Substitutions in a nanobody against a Morchella stress-response protein

The target is a stress-response A/B barrel domain-containing protein from Morchella.

Target sequence: MTITHIVMLKYPEGTSEATIKQTLDDAIALKSTCLHPKTGKPYMLSVKAGRDNSPEGIQNGFTHLFVMEFENAEDRDYYVAKDPVHQVYVKMLGALPIGAVMVMDFEGGCY

Starting nanobody, numbered sequentially along the chain: DVQLVESGGGLVQPGGSLRLSCAASESISKDRLMAWYRQGPGEQRELVAVIFNDRATGYADSVKGRFTISRDNAKNMVYLLMSNLRPEDTAVYYCNRLPREPWGQGTQVTVSS

Predicted starting complex, target first:
Amino acid sequence: MTITHIVMLKYPEGTSEATIKQTLDDAIALKSTCLHPKTGKPYMLSVKAGRDNSPEGIQNGFTHLFVMEFENAEDRDYYVAKDPVHQVYVKMLGALPIGAVMVMDFEGGCY
Amino acid sequence: DVQLVESGGGLVQPGGSLRLSCAASESISKDRLMAWYRQGPGEQRELVAVIFNDRATGYADSVKGRFTISRDNAKNMVYLLMSNLRPEDTAVYYCNRLPREPWGQGTQVTVSS
Repeated sequence: MTITHIVMLKYPEGTSEATIKQTLDDAIALKSTCLHPKTGKPYMLSVKAGRDNSPEGIQNGFTHLFVMEFENAEDRDYYVAKDPVHQVYVKMLGALPIGAVMVMDFEGGCY
Repeated sequence: DVQLVESGGGLVQPGGSLRLSCAASESISKDRLMAWYRQGPGEQRELVAVIFNDRATGYADSVKGRFTISRDNAKNMVYLLMSNLRPEDTAVYYCNRLPREPWGQGTQVTVSS
């Protein structure tokens, strides 16, 4: 069963649009830059990223998000804990004045 | 296309050190991510180290604490300092921009007990 990994970001007012775009483009690039340790090939099934545009008004200040899919929990666990490209991406984000980060994961069909 | 030429490989005893160099034919200052890979006999190519700009680094677990990646954009160079080498580090080492063709010829590192 696939694992969906969701990252929501709260960029403070005044954050450069160019900075935001670069961080989301870097997240999208993870699909091709994160390689499986045994096959040497990309293992992330999909990445989508974007600015919130929900009209309901209950985003609680989160402004942007990216959504990733993995074939299984093992690949998701490798990504989070061990992948060297993920390591540098996390360090890059940590150097930015992001107000909050929320992460939630789910397996489809598990309630 | 940017050509990347790896050098600095050789035969070394276990516990030894080597410094690999990667010379780019054109400026790499726009390449935010640069990396070192390796491929052992009969194995798939493995990412071993990555550097984002000249600040953030990431490493495969198998080389953490022993390998250090760095880059010098003014010289169009990427380096891999390898220390405490082990027989399992034997491989052809490649420098690349993540993830881009073409690959260079690589540089052979052989750690012989």

All structures and binding effects here are computed rather than measured, and may be mistaken.

Step 1. With p.Thr57Ile/p.Gly58Met in CDR2, predicted binding is much weaker. In the starting design, Thr57 forms a backbone hydrogen bond to target Lys91, while Gly58 only grazes target Pro84, Gln87 and Val88. The variant has no reliable bound structure, so its contacts are unknown. Glycine lets a backbone lie close to a helix, and methionine may not fit there, but either substitution could be responsible. The starting design remains the current lead.

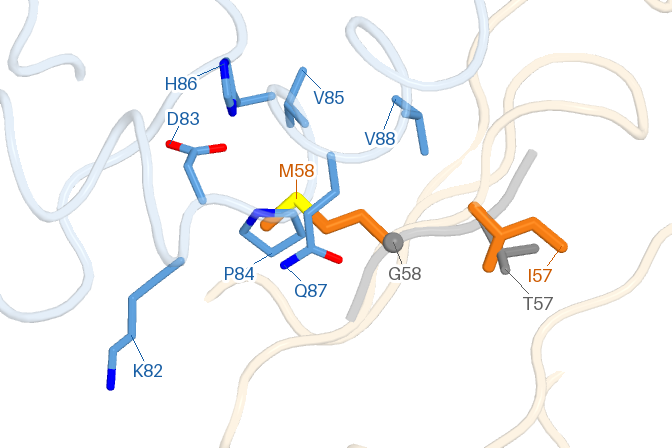
The p.Thr57Ile/p.Gly58Met variant laid onto the earlier design's pose near target Pro84, Gln87 and Val88, with old side chains gray, new ones orange and target residues blue. Here and below, any dashes link polar atoms that lie close in one sampled model; the description keeps to bonds found in a majority of the models.

Step 2. The CDR2 pair p.Ala56Phe/p.Thr57Ala is predicted to bind much better. Ala56 reaches only target Lys91, whereas Phe56 also covers Val88 and Met92 on the same helix. Ala57 keeps the hydrogen bond to Lys91, since a backbone bond needs no particular side chain. Elsewhere, binder Val50 gains contact with target Val85, and binder Phe52 with target Asp26. Burying an aromatic ring against nonpolar side chains is a plausible source of the gain, although the pair is not separated. Both substitutions enter the current lead.

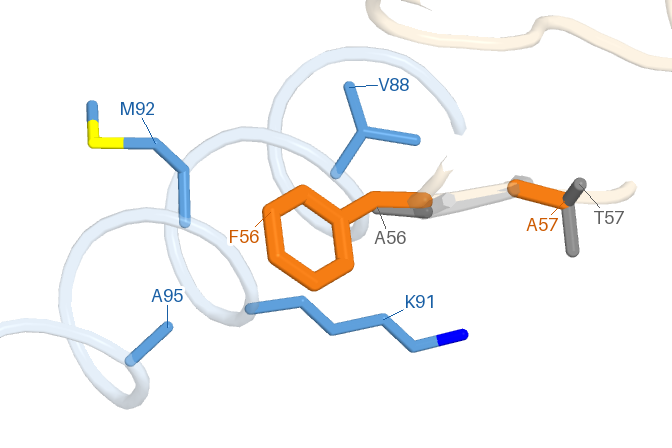
The p.Ala56Phe/p.Thr57Ala substitutions beside target Val88, Lys91, Met92 and Ala95.

Step 3. Predicted binding is far weaker after p.Val50Ile in CDR2. Val50 rests against target Pro84, Val85 and Val88. Ile50 keeps the first two but loses Val88, while binder Phe56 picks up target Ala95. These modest shifts hardly explain so large an effect. One inference is that the site is tight, and that even one extra carbon disturbs how the nanobody sits. Val50 stays.

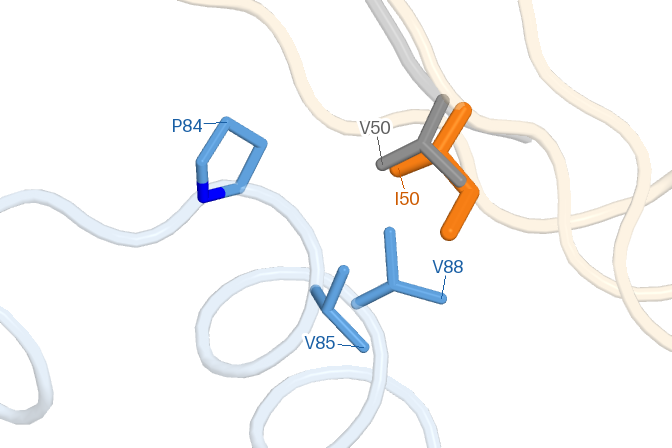
The p.Val50Ile substitution with target Pro84, Val85 and Val88.

Step 4. In CDR3, p.Leu98Trp/p.Pro99Phe gives much weaker predicted binding. In the current lead, Leu98 lies against target Thr33 and Pro99 just brushes it. No dependable pose emerges for the variant. Large aromatic rings may crowd this edge of the site, and losing proline may loosen the loop, but neither explanation can be singled out. The pair is dropped.

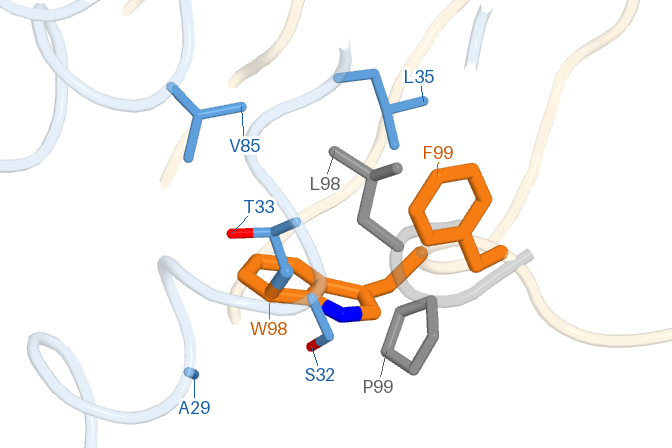
The p.Leu98Trp/p.Pro99Phe substitutions near target Ser32, Thr33, Leu35 and Val85.

Step 5. The variant p.Arg32Tyr/p.Phe56Tyr is predicted to bind far worse. Arg32, in CDR1, touches target Gln22 and forms a salt bridge with target Asp26, while uncharged Tyr32 makes no lasting contact. Tyr56 retains target Lys91 and Met92 but loses Val88, and binder Phe52 leaves both Asp26 and Val88. The missing charge pair is a likely cost, though adding a hydroxyl beside a nonpolar patch may also contribute. The current lead is unchanged.

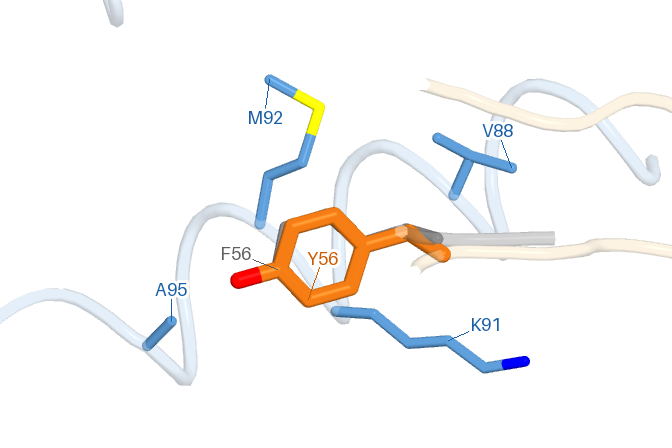
The p.Phe56Tyr substitution beside target Val88, Lys91, Met92 and Ala95.

Step 6. Predicted binding is about the same with p.Val50Pro. Pro50 meets target Pro84, Val85 and Val88, just as valine does. Binder Phe56 trades target Val88 for Ala95, binder Phe52 loses target Met92, and framework Gln44 gains target Thr39. Proline is compact and nonpolar, so its tolerance here, in contrast to isoleucine, supports the idea of a size limit. The current lead keeps valine.

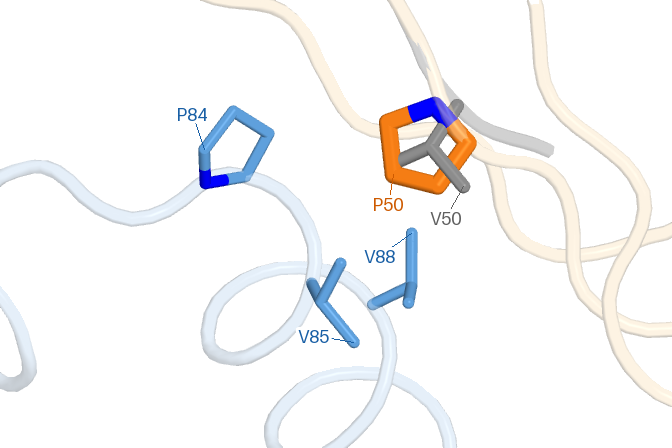
The p.Val50Pro substitution with target Pro84, Val85 and Val88.

Step 7. With p.Leu33Tyr in CDR1, predicted binding is stronger. Leu33 contacts target Thr33. Tyr33 instead lies against target Asp26 and Val88 and hydrogen-bonds to Asp26. Tyrosine offers both a nonpolar ring and a polar tip, which plausibly suits this mixed surface. Its neighbors adjust: binder Gln44, Phe56 and Leu98 gain target Thr39, Ala95 and Val85, respectively, while binder Val50, Phe52 and Phe56 give up Val85, Asp26 and Val88. This single substitution joins the current lead.

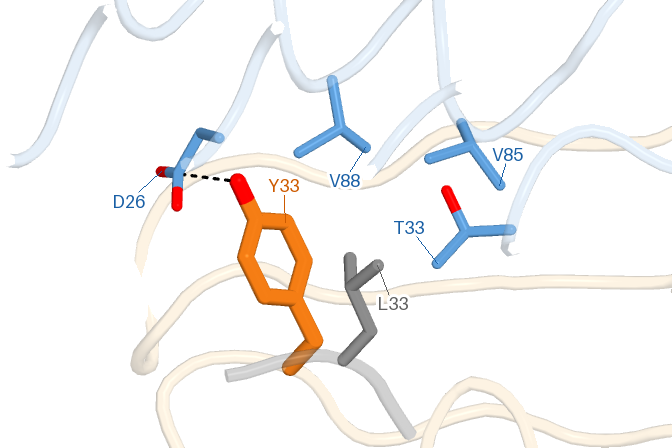
The p.Leu33Tyr substitution among target Asp26, Thr33, Val85 and Val88.

Step 8. The CDR2 substitution p.Gly58Arg makes predicted binding much weaker. Where glycine only skims the helix, Arg58 presses against target Pro84, Gln87, Val88 and Lys91, bringing its positive charge close to that of Lys91. The backbone hydrogen bonds from binder Ala57 to target Lys91 and from binder Tyr59 to target Gln87 both disappear. The side chain probably wedges the strand away from the helix, with charge repulsion adding to the cost. More contact need not mean a better fit, and Gly58 is retained.

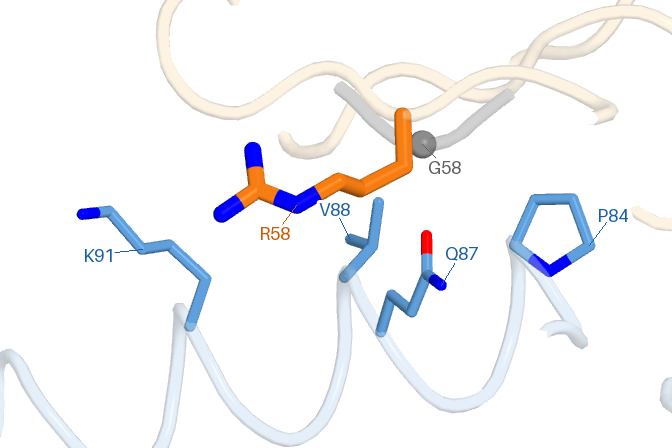
The p.Gly58Arg substitution beside target Pro84, Gln87, Val88 and Lys91.

Step 9. The nanobody is predicted to bind worse with p.Val50Thr/p.Tyr59Gln in CDR2. Thr50 keeps valine's contacts with target Pro84 and Val88 and adds Val85, while Gln59 preserves the backbone hydrogen bond to target Gln87. The contacts therefore do not explain the decline. Threonine resembles valine in shape but puts a hydroxyl against nonpolar residues, which may be unfavorable, and removing the tyrosine ring could matter too. Neither substitution is kept.

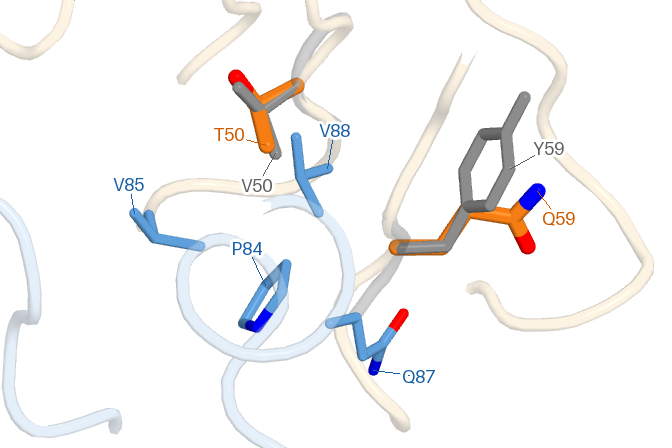
The p.Val50Thr/p.Tyr59Gln substitutions near target Pro84, Val85, Gln87 and Val88.

Step 10. After p.Phe56Gly/p.Ala57Gly, predicted binding is far weaker. Phe56 covers target Lys91, Met92 and Ala95, whereas Gly56 makes only glancing contact with Val88 and Lys91. Gly57 still forms the backbone hydrogen bond to Lys91, so that bond cannot make up for the other changes. Uncovering the nonpolar patch probably hurts, and a run of glycines may also make CDR2 too flexible. The current lead stands.

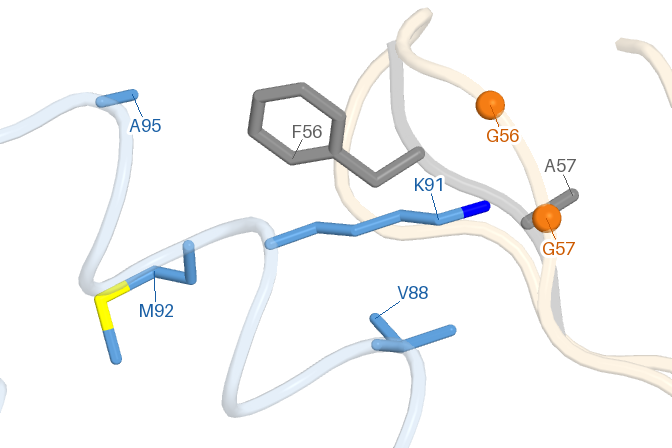
The p.Phe56Gly/p.Ala57Gly substitutions beside target Val88, Lys91, Met92 and Ala95.

Step 11. The combination p.Phe56Gly/p.Gly58Pro is predicted to bind much worse. It removes the ring that lies on target Lys91, Met92 and Ala95, and places proline where glycine passes close to target Pro84, Gln87 and Val88. The variant cannot be placed on the target with confidence. Proline adds bulk and restricts the backbone, so it may compound the loss of phenylalanine, but their shares are unknown. Both are discarded.

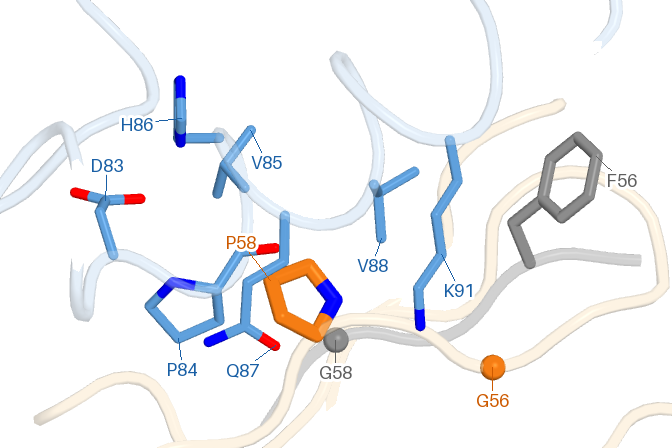
The p.Phe56Gly/p.Gly58Pro variant laid onto the earlier design's pose near target Pro84, Gln87, Val88 and Lys91.

Step 12. In CDR3, p.Glu101Asp leaves predicted binding essentially unchanged. Neither side chain makes steady contact with the target. Shortening an acidic residue away from the interface preserves its charge and presumably disturbs little. The current lead keeps Glu101.

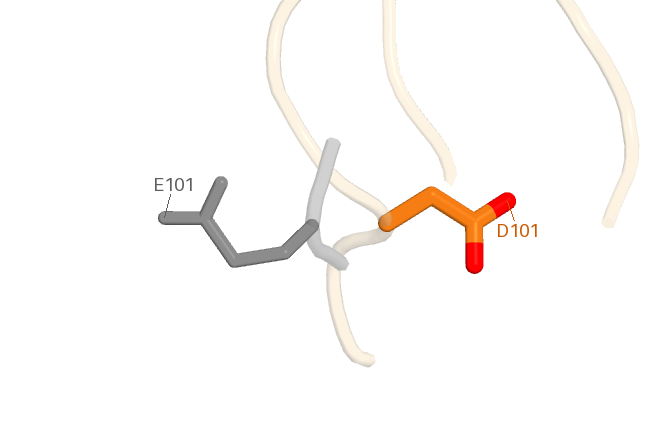
The p.Glu101Asp substitution, with no target residue close enough to be drawn.

Step 13. Much weaker predicted binding follows p.Tyr33Ile/p.Phe56His. Ile33 touches target Thr33, giving up tyrosine's contacts with Asp26 and Val88 and its hydrogen bond. His56 meets target Val88 and Met92 but no longer Lys91 or Ala95. Binder Val50 and Phe52 gain target Val85 as binder Leu98 loses it, and the backbone bond from binder Tyr59 to target Gln87 breaks. Histidine is smaller and more polar than phenylalanine and may cover the patch less well, though the loss of tyrosine could count as much. The variant is set aside.

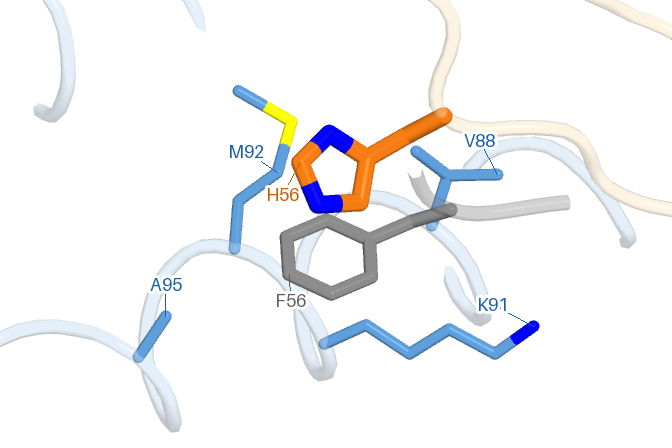
The p.Phe56His substitution beside target Val88, Lys91, Met92 and Ala95.

Step 14. With p.Arg32Glu/p.Phe56Leu, the nanobody is predicted to bind far worse. Glu32 holds neither of arginine's target partners, Gln22 and Asp26, and its negative charge would be expected to repel Asp26. Binder Tyr33 also loses its contact and hydrogen bond with that aspartate. Leu56 retains only target Met92, suggesting that a nonpolar side chain needs breadth to span this patch. Both sites lose contacts, so the cost cannot be assigned to one. Arg32 and Phe56 remain.

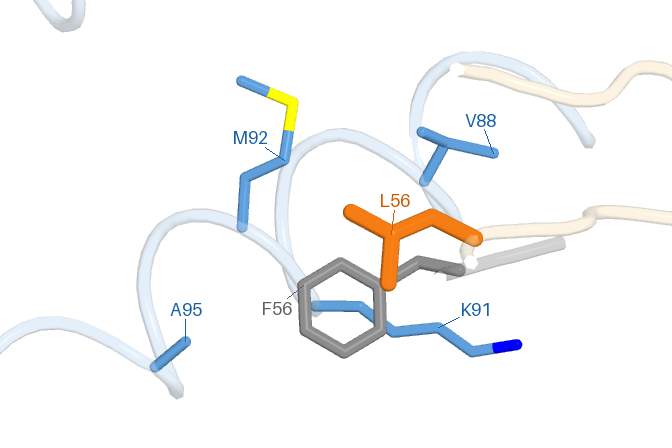
The p.Phe56Leu substitution beside target Val88, Lys91, Met92 and Ala95.

Step 15. Predicted binding is stronger with p.Phe52Asn/p.Arg100Pro. In CDR2, Phe52 contacts target Val88 and Met92, while Asn52 keeps only Val88. In CDR3, Arg100 has no stable partner, and Pro100 lightly touches target Leu35. Binder Val50 regains target Val85. Binder Tyr33 moves from target Asp26 and Val88 to Thr33 and Val85, losing its hydrogen bond, which evidently is not essential. The contacts offer no clear reason for the gain. Proline may stiffen CDR3, or asparagine may ease crowding. Both substitutions pass into the current lead.

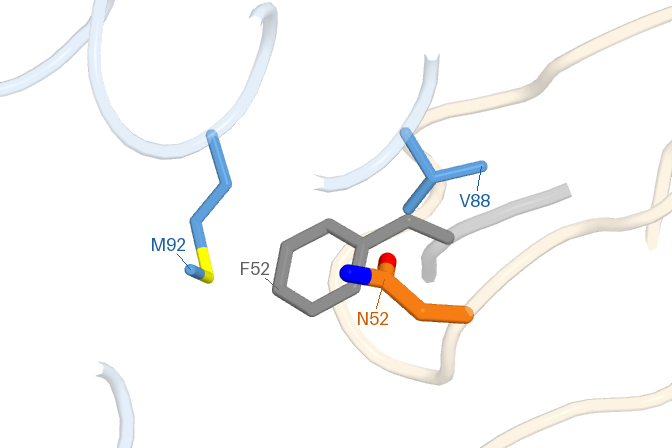
The p.Phe52Asn substitution near target Val88 and Met92.

Step 16. The pair p.Val50Leu/p.Gly58Leu is predicted to bind much worse. Leu50 adds target Val88 to valine's contacts with Pro84 and Val85, and Leu58 presses on target Pro84 and Gln87, which glycine only grazes. However, binder Tyr59 loses its backbone bond to Gln87, and framework Asp61 loses close packing with target Lys82. Binder Arg32 shifts from target Gln22 to Ala29, and binder Tyr33 regains Val88. Added bulk probably displaces the nanobody, consistent with steps 3 and 8. Neither substitution is adopted.

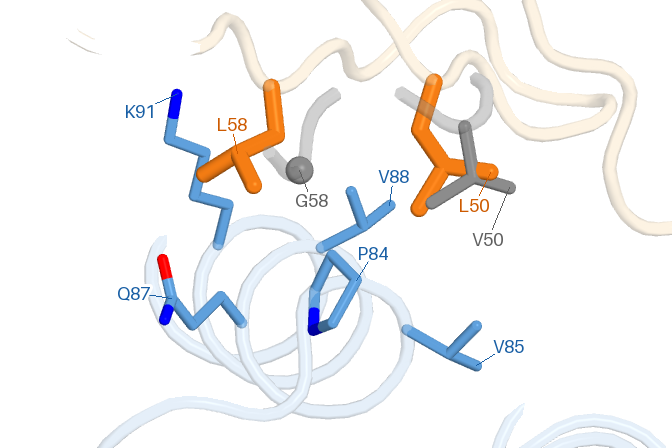
The p.Val50Leu/p.Gly58Leu substitutions near target Pro84, Val85, Gln87, Val88 and Lys91.

The best design overall comes from step 15 and carries p.Leu33Tyr/p.Phe52Asn/p.Ala56Phe/p.Thr57Ala/p.Arg100Pro. It is predicted to bind much better than the starting nanobody, and its interface is modelled with confidence.

Final sequence: DVQLVESGGGLVQPGGSLRLSCAASESISKDRYMAWYRQGPGEQRELVAVINNDRFAGYADSVKGRFTISRDNAKNMVYLLMSNLRPEDTAVYYCNRLPPEPWGQGTQVTVSS

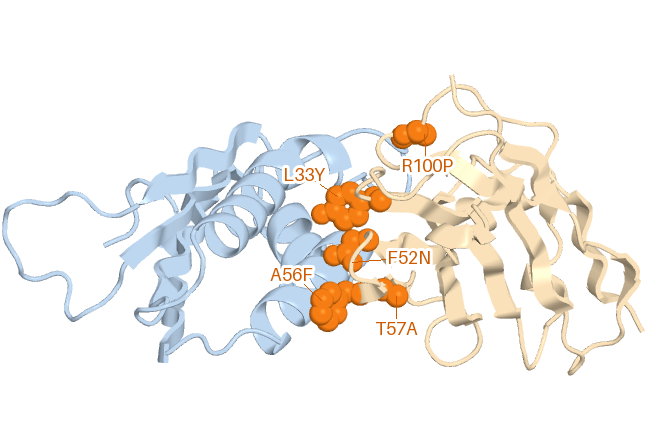
The whole final complex, with the target pale blue, the binder pale orange and side chains that differ from the start as orange spheres.

For this target, the predictions favor a binder that lies close along the helical surface from Lys82 to Ala95. They favor phenylalanine at binder position 56 over target Lys91, Met92 and Ala95, a compact nonpolar residue at position 50 against target Pro84 and Val85, and glycine at position 58. That glycine appears to let binder residues 57 and 59 form backbone hydrogen bonds to target Lys91 and Gln87.

Around this core, the favored design pairs binder Arg32 with target Asp26 and binder Asp61 with target Lys82, and rests binder Leu47 on target Pro84, although Asp61 and Leu47 are never varied. Tyrosine is preferred to leucine at binder position 33, ending up against target Thr33 and Val85, and binder Leu98 and Pro99 also meet Thr33. Asn52 and Pro100 in the binder are favored as a pair.

The predictions argue against a side chain larger than valine at binder position 50, bulk at 58, and a positive charge next to target Lys91. On the weaker evidence of paired substitutions, they also discourage replacing Arg32 or Phe56, and placing large aromatic rings at both 98 and 99.